Antibody mutations against a Phytoplasma biotin/lipoyl-containing protein

The surface this antibody Fv covers is a patch of strands and loops on a biotin/lipoyl-containing protein from Phytoplasma, with charged, polar and hydrophobic residues side by side. Every structure and binding effect described here is predicted by computation, not measured.

Target sequence: MVELRFTDIGEGVNEGEITRIFYTEGKEVNEGVDLIEVETDKATVPISSPITGKIIKIFVKEGDKVEVGDLLLTIE

Starting design: VH: QVQLVESGGGVVQPGRSLRLSCAASGFTFSNYGMHWIRQSPGKGLEWVAIILFRTLREYYADSVKGRFTISRDNSKNTLYLQMNSLRAEDTAVYYCAKNSQTRPGDYVRMDVWGQGTTVTVSS VL: DIQMTQSPSTLSTSVGDRVTITCRASQSINDELAWYQQKPGKAPKLLIYKASTLQSGVPSRFSGSGSGTEFTLTISSLQPDDFATYYCQQLLSSYTFGQGTKLEIK

This is the structural model for those sequences.
């Protein structure tokens, strides 16, 4: 099981807001497919699947505020 | 200039094995996932396998699972496809292709393909 | 698996025509779709990715649209170099191609 977390995008960004969640639990996705979109003060950034697998659980919803390190979803 | 060159195709009998190679140049090979795709008159374009660059995980089409093995040697900038227990329906032109994804937010695409190498499985 | 169905299978057209080719996915793929052009004896060439984004170096007469299950490739004014076979591909789960659309001189 792989955890997808909000990570530093390299510009000192520590927080953002979830603007889109593209798929639901149970969806099979390829590595590199955009799963979540986060709006930050620098940019709106897609967060992509790190592996090919099935989305097991989503821990956030659209509108949630998130900080670097927060768990977004798990893929298996 | 990004370039992929396949080799190792040929004519073989059913049940035999063949190993394909794909020589890469013009990009940092170890930073990209790599695919094999095949094309035949009967089935058209069919994705065969991918090997990822960070985890080196391998994923296969159902039609080749257990018979084909994708691998890479980053020190030689070379992708391989070991094809065992070959069948007539494996007859195709085999292409390698570069996956474009290098980092989060970069869009997945097969942006560069090789010229192909022909595999014929016949008795 | 996600199946991709193209229509038409063959299209006879003339230079200067506006051409539309469609691709249908068996389930929603959002925008994870690419279009390729292939000429005889050559490898496929990427034209469009993410449903509507033009690959670098591809002429602007090519465009893509759609999301979910229905997608189109449009050539606004057909040129002689555009007679080829066109394939769509989904990249959401696995990497499934359509069966192709052959574009022929009328």
């Amino acid at each position: 099981m792989v955890e997808l977390r909000f990570t530093d995008i390299g510009e000192g960004v520590n927080e953002g807001e979830i603007t889109r969640i593209f798929y639901t639990e149970g969806k099979e996705v390829n590595e590199g497919v955009d799963l979540i979109e986060v709006e930050t003060d620098k940019a709106t950034v897609p967060i992509s699947s790190p592996i090919t697998g099935k989305i097991i659980k989503i821990f956030v919803k659209e509108g949630d505020k998130v900080e670097v390190g927060d768990l977004l979803l798990t893929i298996e | 200039q990004v370039q992929l060159v396949e080799s190792g195709g040929g004519v073989v009998q059913p049940g035999r094995s063949l190993r394909l190679s794909c020589a890469a140049s013009g990009f940092t090979f170890s930073n990209y996932g790599m695919h094999w795709i095949r094309q035949s008159p009967g089935k058209g374009l069919e994705w065969v396998a991918i090997i990822l660059f960070r985890t080196l995980r391998e994923y296969y089409a159902d039609s080749v699972k257990g018979r084909f093995t994708i691998s890479r040697d980053n020190s030689k900038n070379t992708l391989y496809l070991q094809m065992n227990s070959l069948r007539a329906e494996d007859t195709a032109v085999y292409y390698c292709a570069k996956n474009s994804q290098t980092r989060p937010g970069d869009y997945v695409r097969m942006d560069v393909w090789g010229q192909g190498t022909t595999v014929t499985v016949s008795s | 698996d996600i199946q991709m169905t193209q229509s038409p299978s063959t299209l006879s057209t003339s230079v200067g025509d506006r051409v539309t080719i469609t691709c249908r996915a068996s389930q929603s793929i959002n925008d994870e779709l690419a279009w390729y052009q292939q000429k005889p004896g050559k490898a496929p060439k990427l034209l469009i990715y993410k449903a509507s984004t033009l690959q670098s170096g591809v002429p602007s007469r090519f465009s893509g649209s759609g999301s979910g299950t229905e997608f189109t490739l449009t050539i606004s004014s057909l040129q002689p170099d555009d007679f080829a076979t066109y394939y769509c591909q989904q990249l959401l789960s696995s990497y499934t191609f359509g069966q192709g659309t052959k574009l022929e001189i009328k």

HC and LC denote the binder's heavy and light chains, each numbered sequentially. Each candidate is made from, and compared with, the best design so far, called the reference.

1. What does LC p.Tyr95Trp do in CDR-L3? Result: It is computed to be strongly unfavorable. Tyrosine rests against target Asn30, whereas tryptophan leaves the complex without a reliable model. The larger ring may fit this space badly.

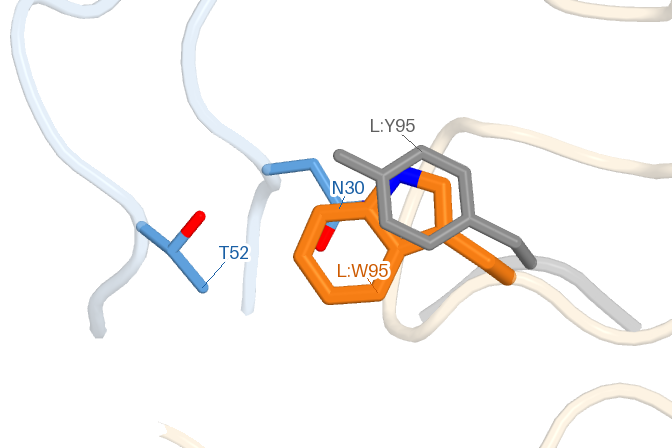
LC p.Tyr95Trp is shown with target Asn30 and Thr52, with the old side chain gray, the new one orange and target residues blue. These views use one predicted model apiece and draw its polar contacts as dashes; the text follows the consensus of the predictions, so the two can differ.

2. How does HC p.Tyr59Pro fare in CDR-H2? Result: The candidate is a poorer predicted binder. Tyrosine lies against target Thr52 and hydrogen-bonds to its backbone. Proline has neither the reach nor the hydroxyl for this, which may explain why the binder's placement becomes uncertain.

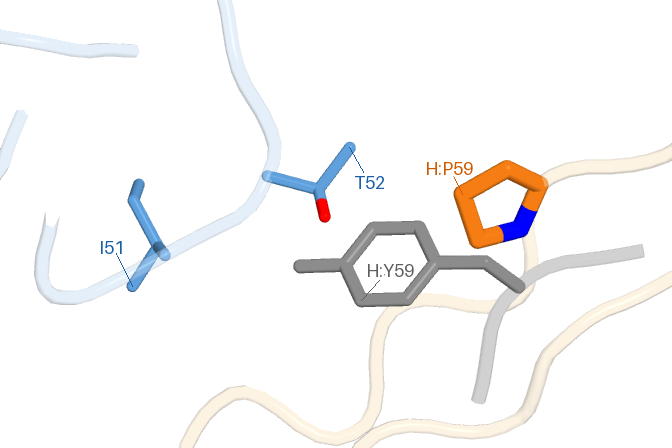
HC p.Tyr59Pro appears with target Ile51 and Thr52.

3. What follows from HC p.Val108Arg in CDR-H3? Result: This much better predicted binder becomes the reference. Valine sits against target Gly32, while arginine only grazes target Asn30, Gly32 and Val33. Elsewhere, HC Arg57 gains a salt bridge to target Glu31 and a hydrogen bond to the backbone of target Pro50, and HC Tyr59 gains a hydrogen bond to target Glu31. LC Glu32 loses contact with target Val33, and LC Lys50 loses its salt bridge to target Asp34. The benefit may come from this rearrangement and from added positive charge near an acidic loop.

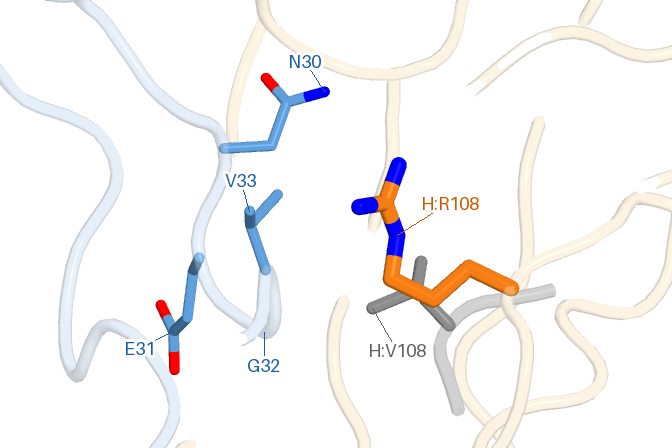
HC p.Val108Arg is drawn with target Asn30, Glu31, Gly32 and Val33.

4. What is the effect of HC p.Asn99Asp in CDR-H3? Result: It is computed to be favorable and joins HC Arg108 in the reference. Neither asparagine nor aspartate contacts the target steadily, but HC Arg108 gains a hydrogen bond to the backbone of target Glu31. The new negative charge may help orient that arginine.

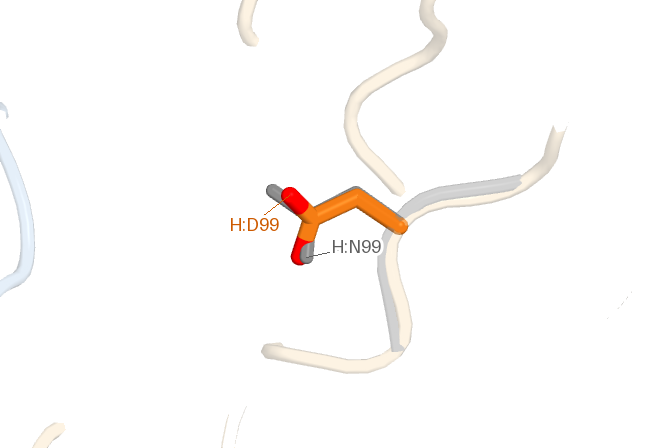
HC p.Asn99Asp is shown with no target residue near enough to draw.

5. How does HC p.Leu52Tyr compare in CDR-H2? Result: Predicted binding is far poorer. Leucine presses against target Glu31, and with tyrosine no dependable arrangement emerges. A long, rigid ring may crowd the neighboring bonds to that glutamate.

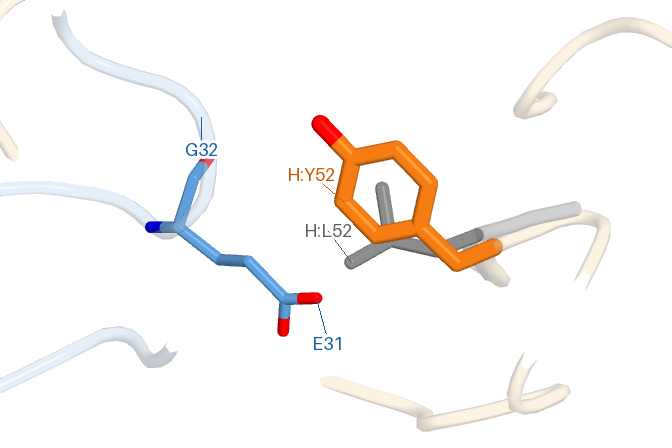
HC p.Leu52Tyr is laid onto the reference pose, with target Glu31 and Gly32.

6. What happens with LC p.Tyr95Ile? Result: The mutation is computed to be very unfavorable. The contact with target Asn30 disappears, isoleucine finds no lasting replacement, and the binder shifts. Since tryptophan also fares badly, the site seems to need tyrosine's shape or hydroxyl more than hydrophobicity alone.

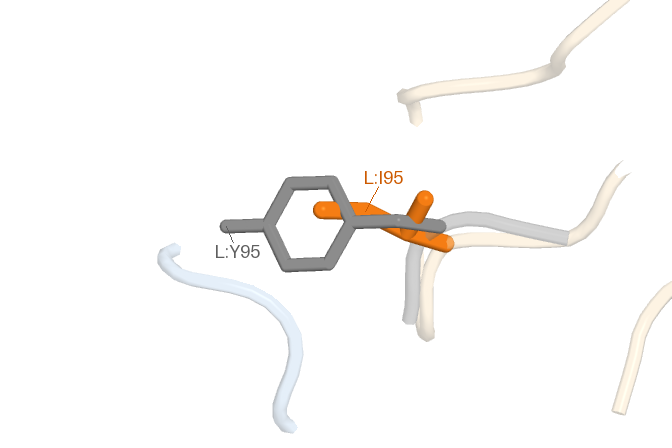
LC p.Tyr95Ile is shown with the reference binder laid onto the new pose and no target residue close enough to draw.

7. What does LC p.Leu91Ser do in CDR-L3? Result: It gives a poorer predicted binder. Both residues hydrogen-bond to target Asn30 through their own backbone, so the contacts do not explain the decline. Leucine's bulk may support the loop from within.

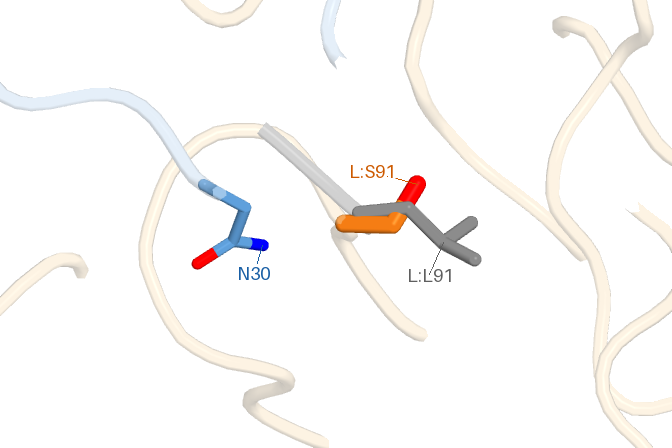
LC p.Leu91Ser appears with target Asn30.

8. How does LC p.Leu92Trp fare in the same loop? Result: Its computed effect is strongly unfavorable. Leucine nestles among target Tyr23, Val29 and Val33, while its backbone hydrogen-bonds to target Asn30. Tryptophan yields no trustworthy pose, perhaps because a broad aromatic group fits this hydrophobic patch poorly.

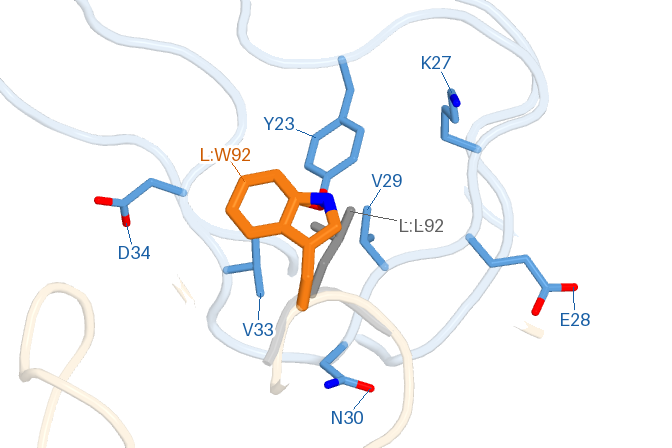
LC p.Leu92Trp is drawn with target residues including Tyr23, Val29, Asn30 and Val33.

9. What is the effect of LC p.Leu92Phe? Result: The candidate is a far poorer predicted binder. Phenylalanine keeps leucine's contacts, but LC Gln27 and Ser28 lose their hydrogen bonds to target Lys27. LC Ser93 also trades its packing against target Glu28 for a hydrogen bond to that residue's backbone. An aromatic ring here seems to disturb its neighbors.

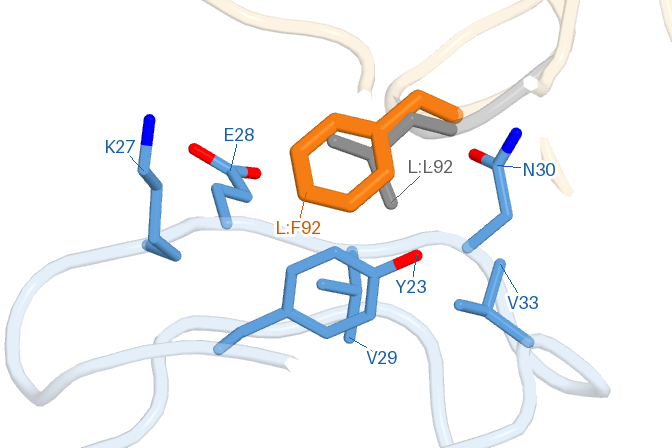
LC p.Leu92Phe is shown with target Tyr23, Lys27, Glu28, Val29, Asn30 and Val33.

10. What follows from LC p.Ser94Asn in CDR-L3? Result: It is computed to be about neutral, so the reference keeps serine. Either residue hydrogen-bonds to target Asn30 through its own backbone, which may explain why the side chain can change.

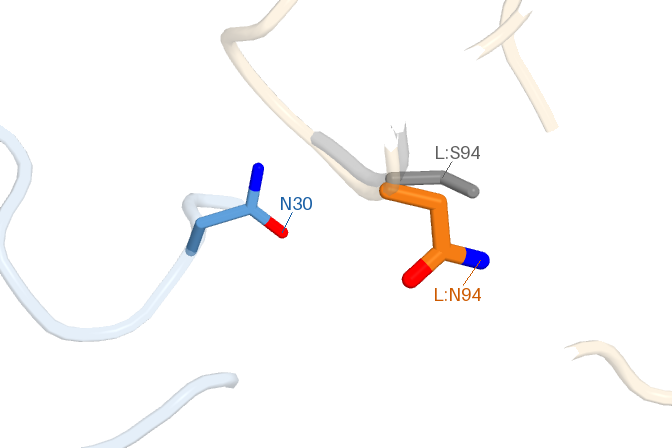
LC p.Ser94Asn appears with target Asn30.

11. How does HC p.Pro104Arg compare in CDR-H3? Result: It is computed to be unfavorable. Proline lies against target Pro46 and Ser48, whereas arginine makes no persistent contact. HC Gly105 also loses its hydrogen bond to target Asp34. The compact ring probably provides both surface fit and loop shape, which a flexible charged chain does not replace.

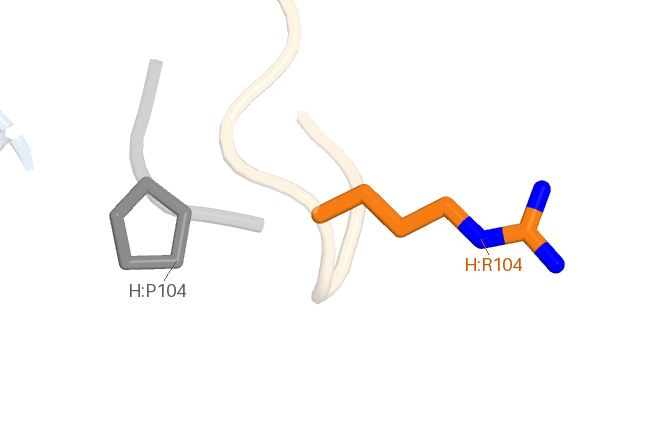
HC p.Pro104Arg is shown with the reference binder laid onto the new pose and no target residue within drawing range.

12. What happens with HC p.Gly105Ser in that loop? Result: A much poorer predicted binder emerges. Glycine's backbone hydrogen-bonds to target Asp34, but serine has no stable contact. The binder moves, and packing is lost between HC Gln101 and target Gly32, and between HC Pro104 and target Pro46 and Ser48. The loop may need a conformation that glycine adopts most easily.

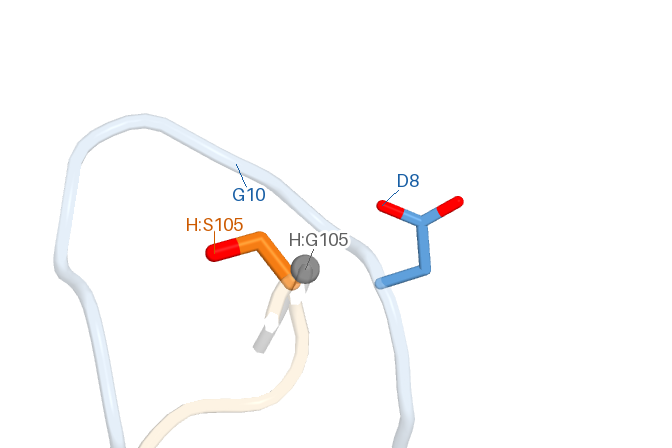
HC p.Gly105Ser is drawn with target Asp8 and Gly10, with the reference binder laid onto the new pose.

13. What does LC p.Ser93Tyr do in CDR-L3? Result: It is computed to be highly unfavorable. Serine fits against target Glu28, while the tyrosine candidate cannot be placed with confidence. There may be room only for a small side chain.

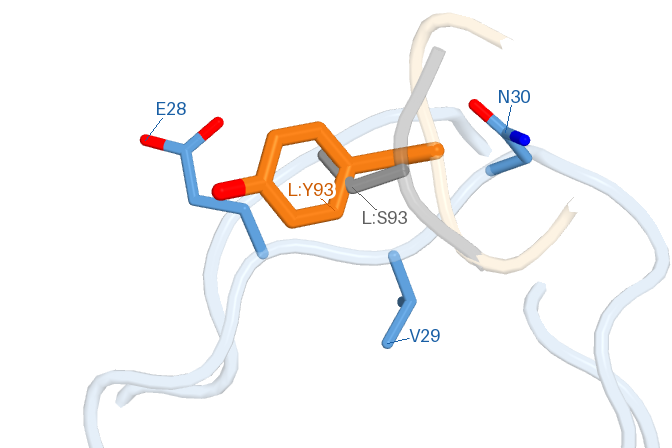
LC p.Ser93Tyr is laid onto the reference pose, with target Glu28, Val29 and Asn30.

14. How does HC p.Gln101Leu fare in CDR-H3? Result: Predicted binding is much poorer. Glutamine rests on target Gly32 and hydrogen-bonds to its backbone. Leucine's nonpolar side chain cannot make that bond, a plausible reason why no convincing complex is found.

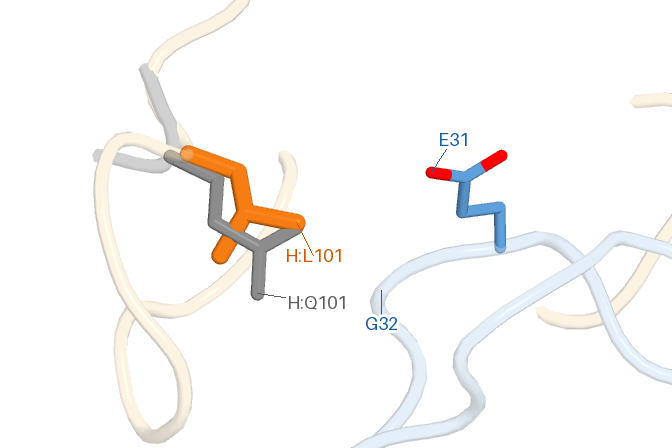
HC p.Gln101Leu is laid onto the reference pose, with target Glu31 and Gly32.

15. What is the effect of HC p.Arg108Val? Result: Restoring the starting residue is computed to be strongly unfavorable. Arginine hydrogen-bonds to the backbone of target Glu31, and with valine the binding mode becomes uncertain. Arginine is thus preferred with either asparagine or aspartate at HC position 99, probably for its reach and charge.

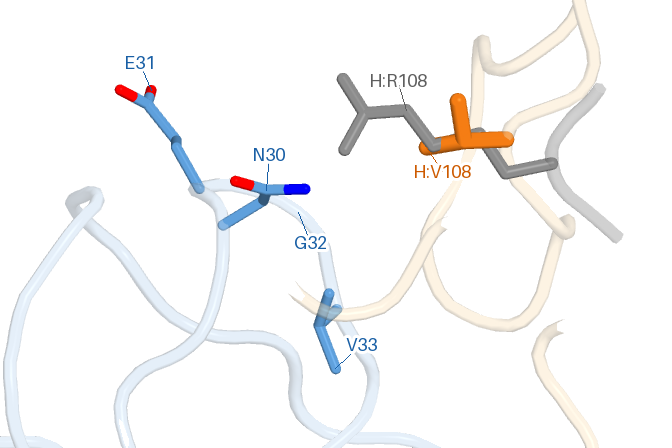
HC p.Arg108Val is laid onto the reference pose, with target Asn30, Glu31, Gly32 and Val33.

16. What follows from LC p.Ser94Pro? Result: The candidate is a far poorer predicted binder. Serine's backbone hydrogen-bonds to target Asn30, whereas proline gives no reliable pose. Unlike the tolerated asparagine, proline removes the backbone NH and restricts the main chain, and either change could disrupt that bond.

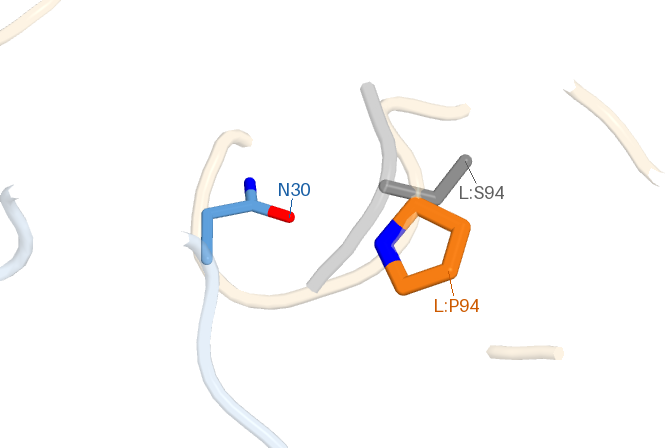
LC p.Ser94Pro is laid onto the reference pose, with target Asn30.

The best design overall carries HC p.Asn99Asp + p.Val108Arg. It is a far better predicted binder than the starting design, and its interface is modelled with confidence.

Final design: VH: QVQLVESGGGVVQPGRSLRLSCAASGFTFSNYGMHWIRQSPGKGLEWVAIILFRTLREYYADSVKGRFTISRDNSKNTLYLQMNSLRAEDTAVYYCAKDSQTRPGDYRRMDVWGQGTTVTVSS VL: DIQMTQSPSTLSTSVGDRVTITCRASQSINDELAWYQQKPGKAPKLLIYKASTLQSGVPSRFSGSGSGTEFTLTISSLQPDDFATYYCQQLLSSYTFGQGTKLEIK

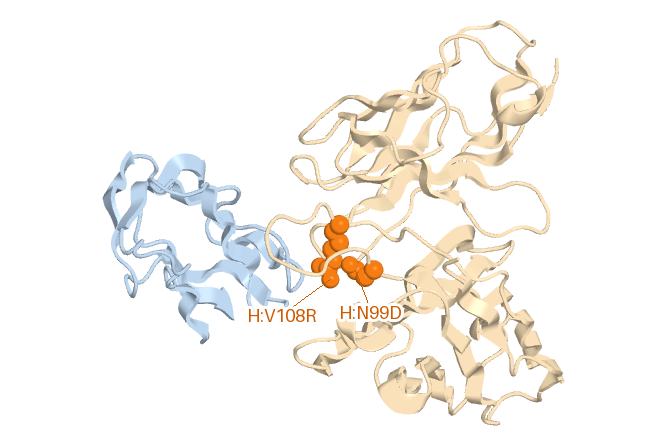
The whole final complex shows the target in pale blue and the binder in pale orange, with the side chains from HC p.Asn99Asp + p.Val108Arg as orange spheres.

The predictions favor a binder that holds the target loop from Asn30 to Asp34 with both chains. In CDR-H2, they favor hydrogen-bond donors and positive charge around target Glu31, supplied by HC Thr55, Arg57 and Tyr59, with aliphatic HC Leu52 alongside. In CDR-H3, they favor long, cationic HC Arg108, apparently helped by acidic Asp99, together with polar Gln101, compact Pro104 and flexible Gly105.

In the light chain, the predictions favor a CDR-L3 backbone able to hydrogen-bond to target Asn30, with LC Tyr95 against that residue. They prefer leucine at LC positions 91 and 92, the latter on target Tyr23, Val29 and Val33, a small residue at LC 93, and serine or asparagine at LC 94. They disfavor aromatic replacements at HC 52 and LC 92 or 93, tryptophan or isoleucine at LC 95, and proline at HC 59 or LC 94. Even beside an acidic loop, positive charge needs the right placement: arginine is favored at HC 108 and disfavored at HC 104.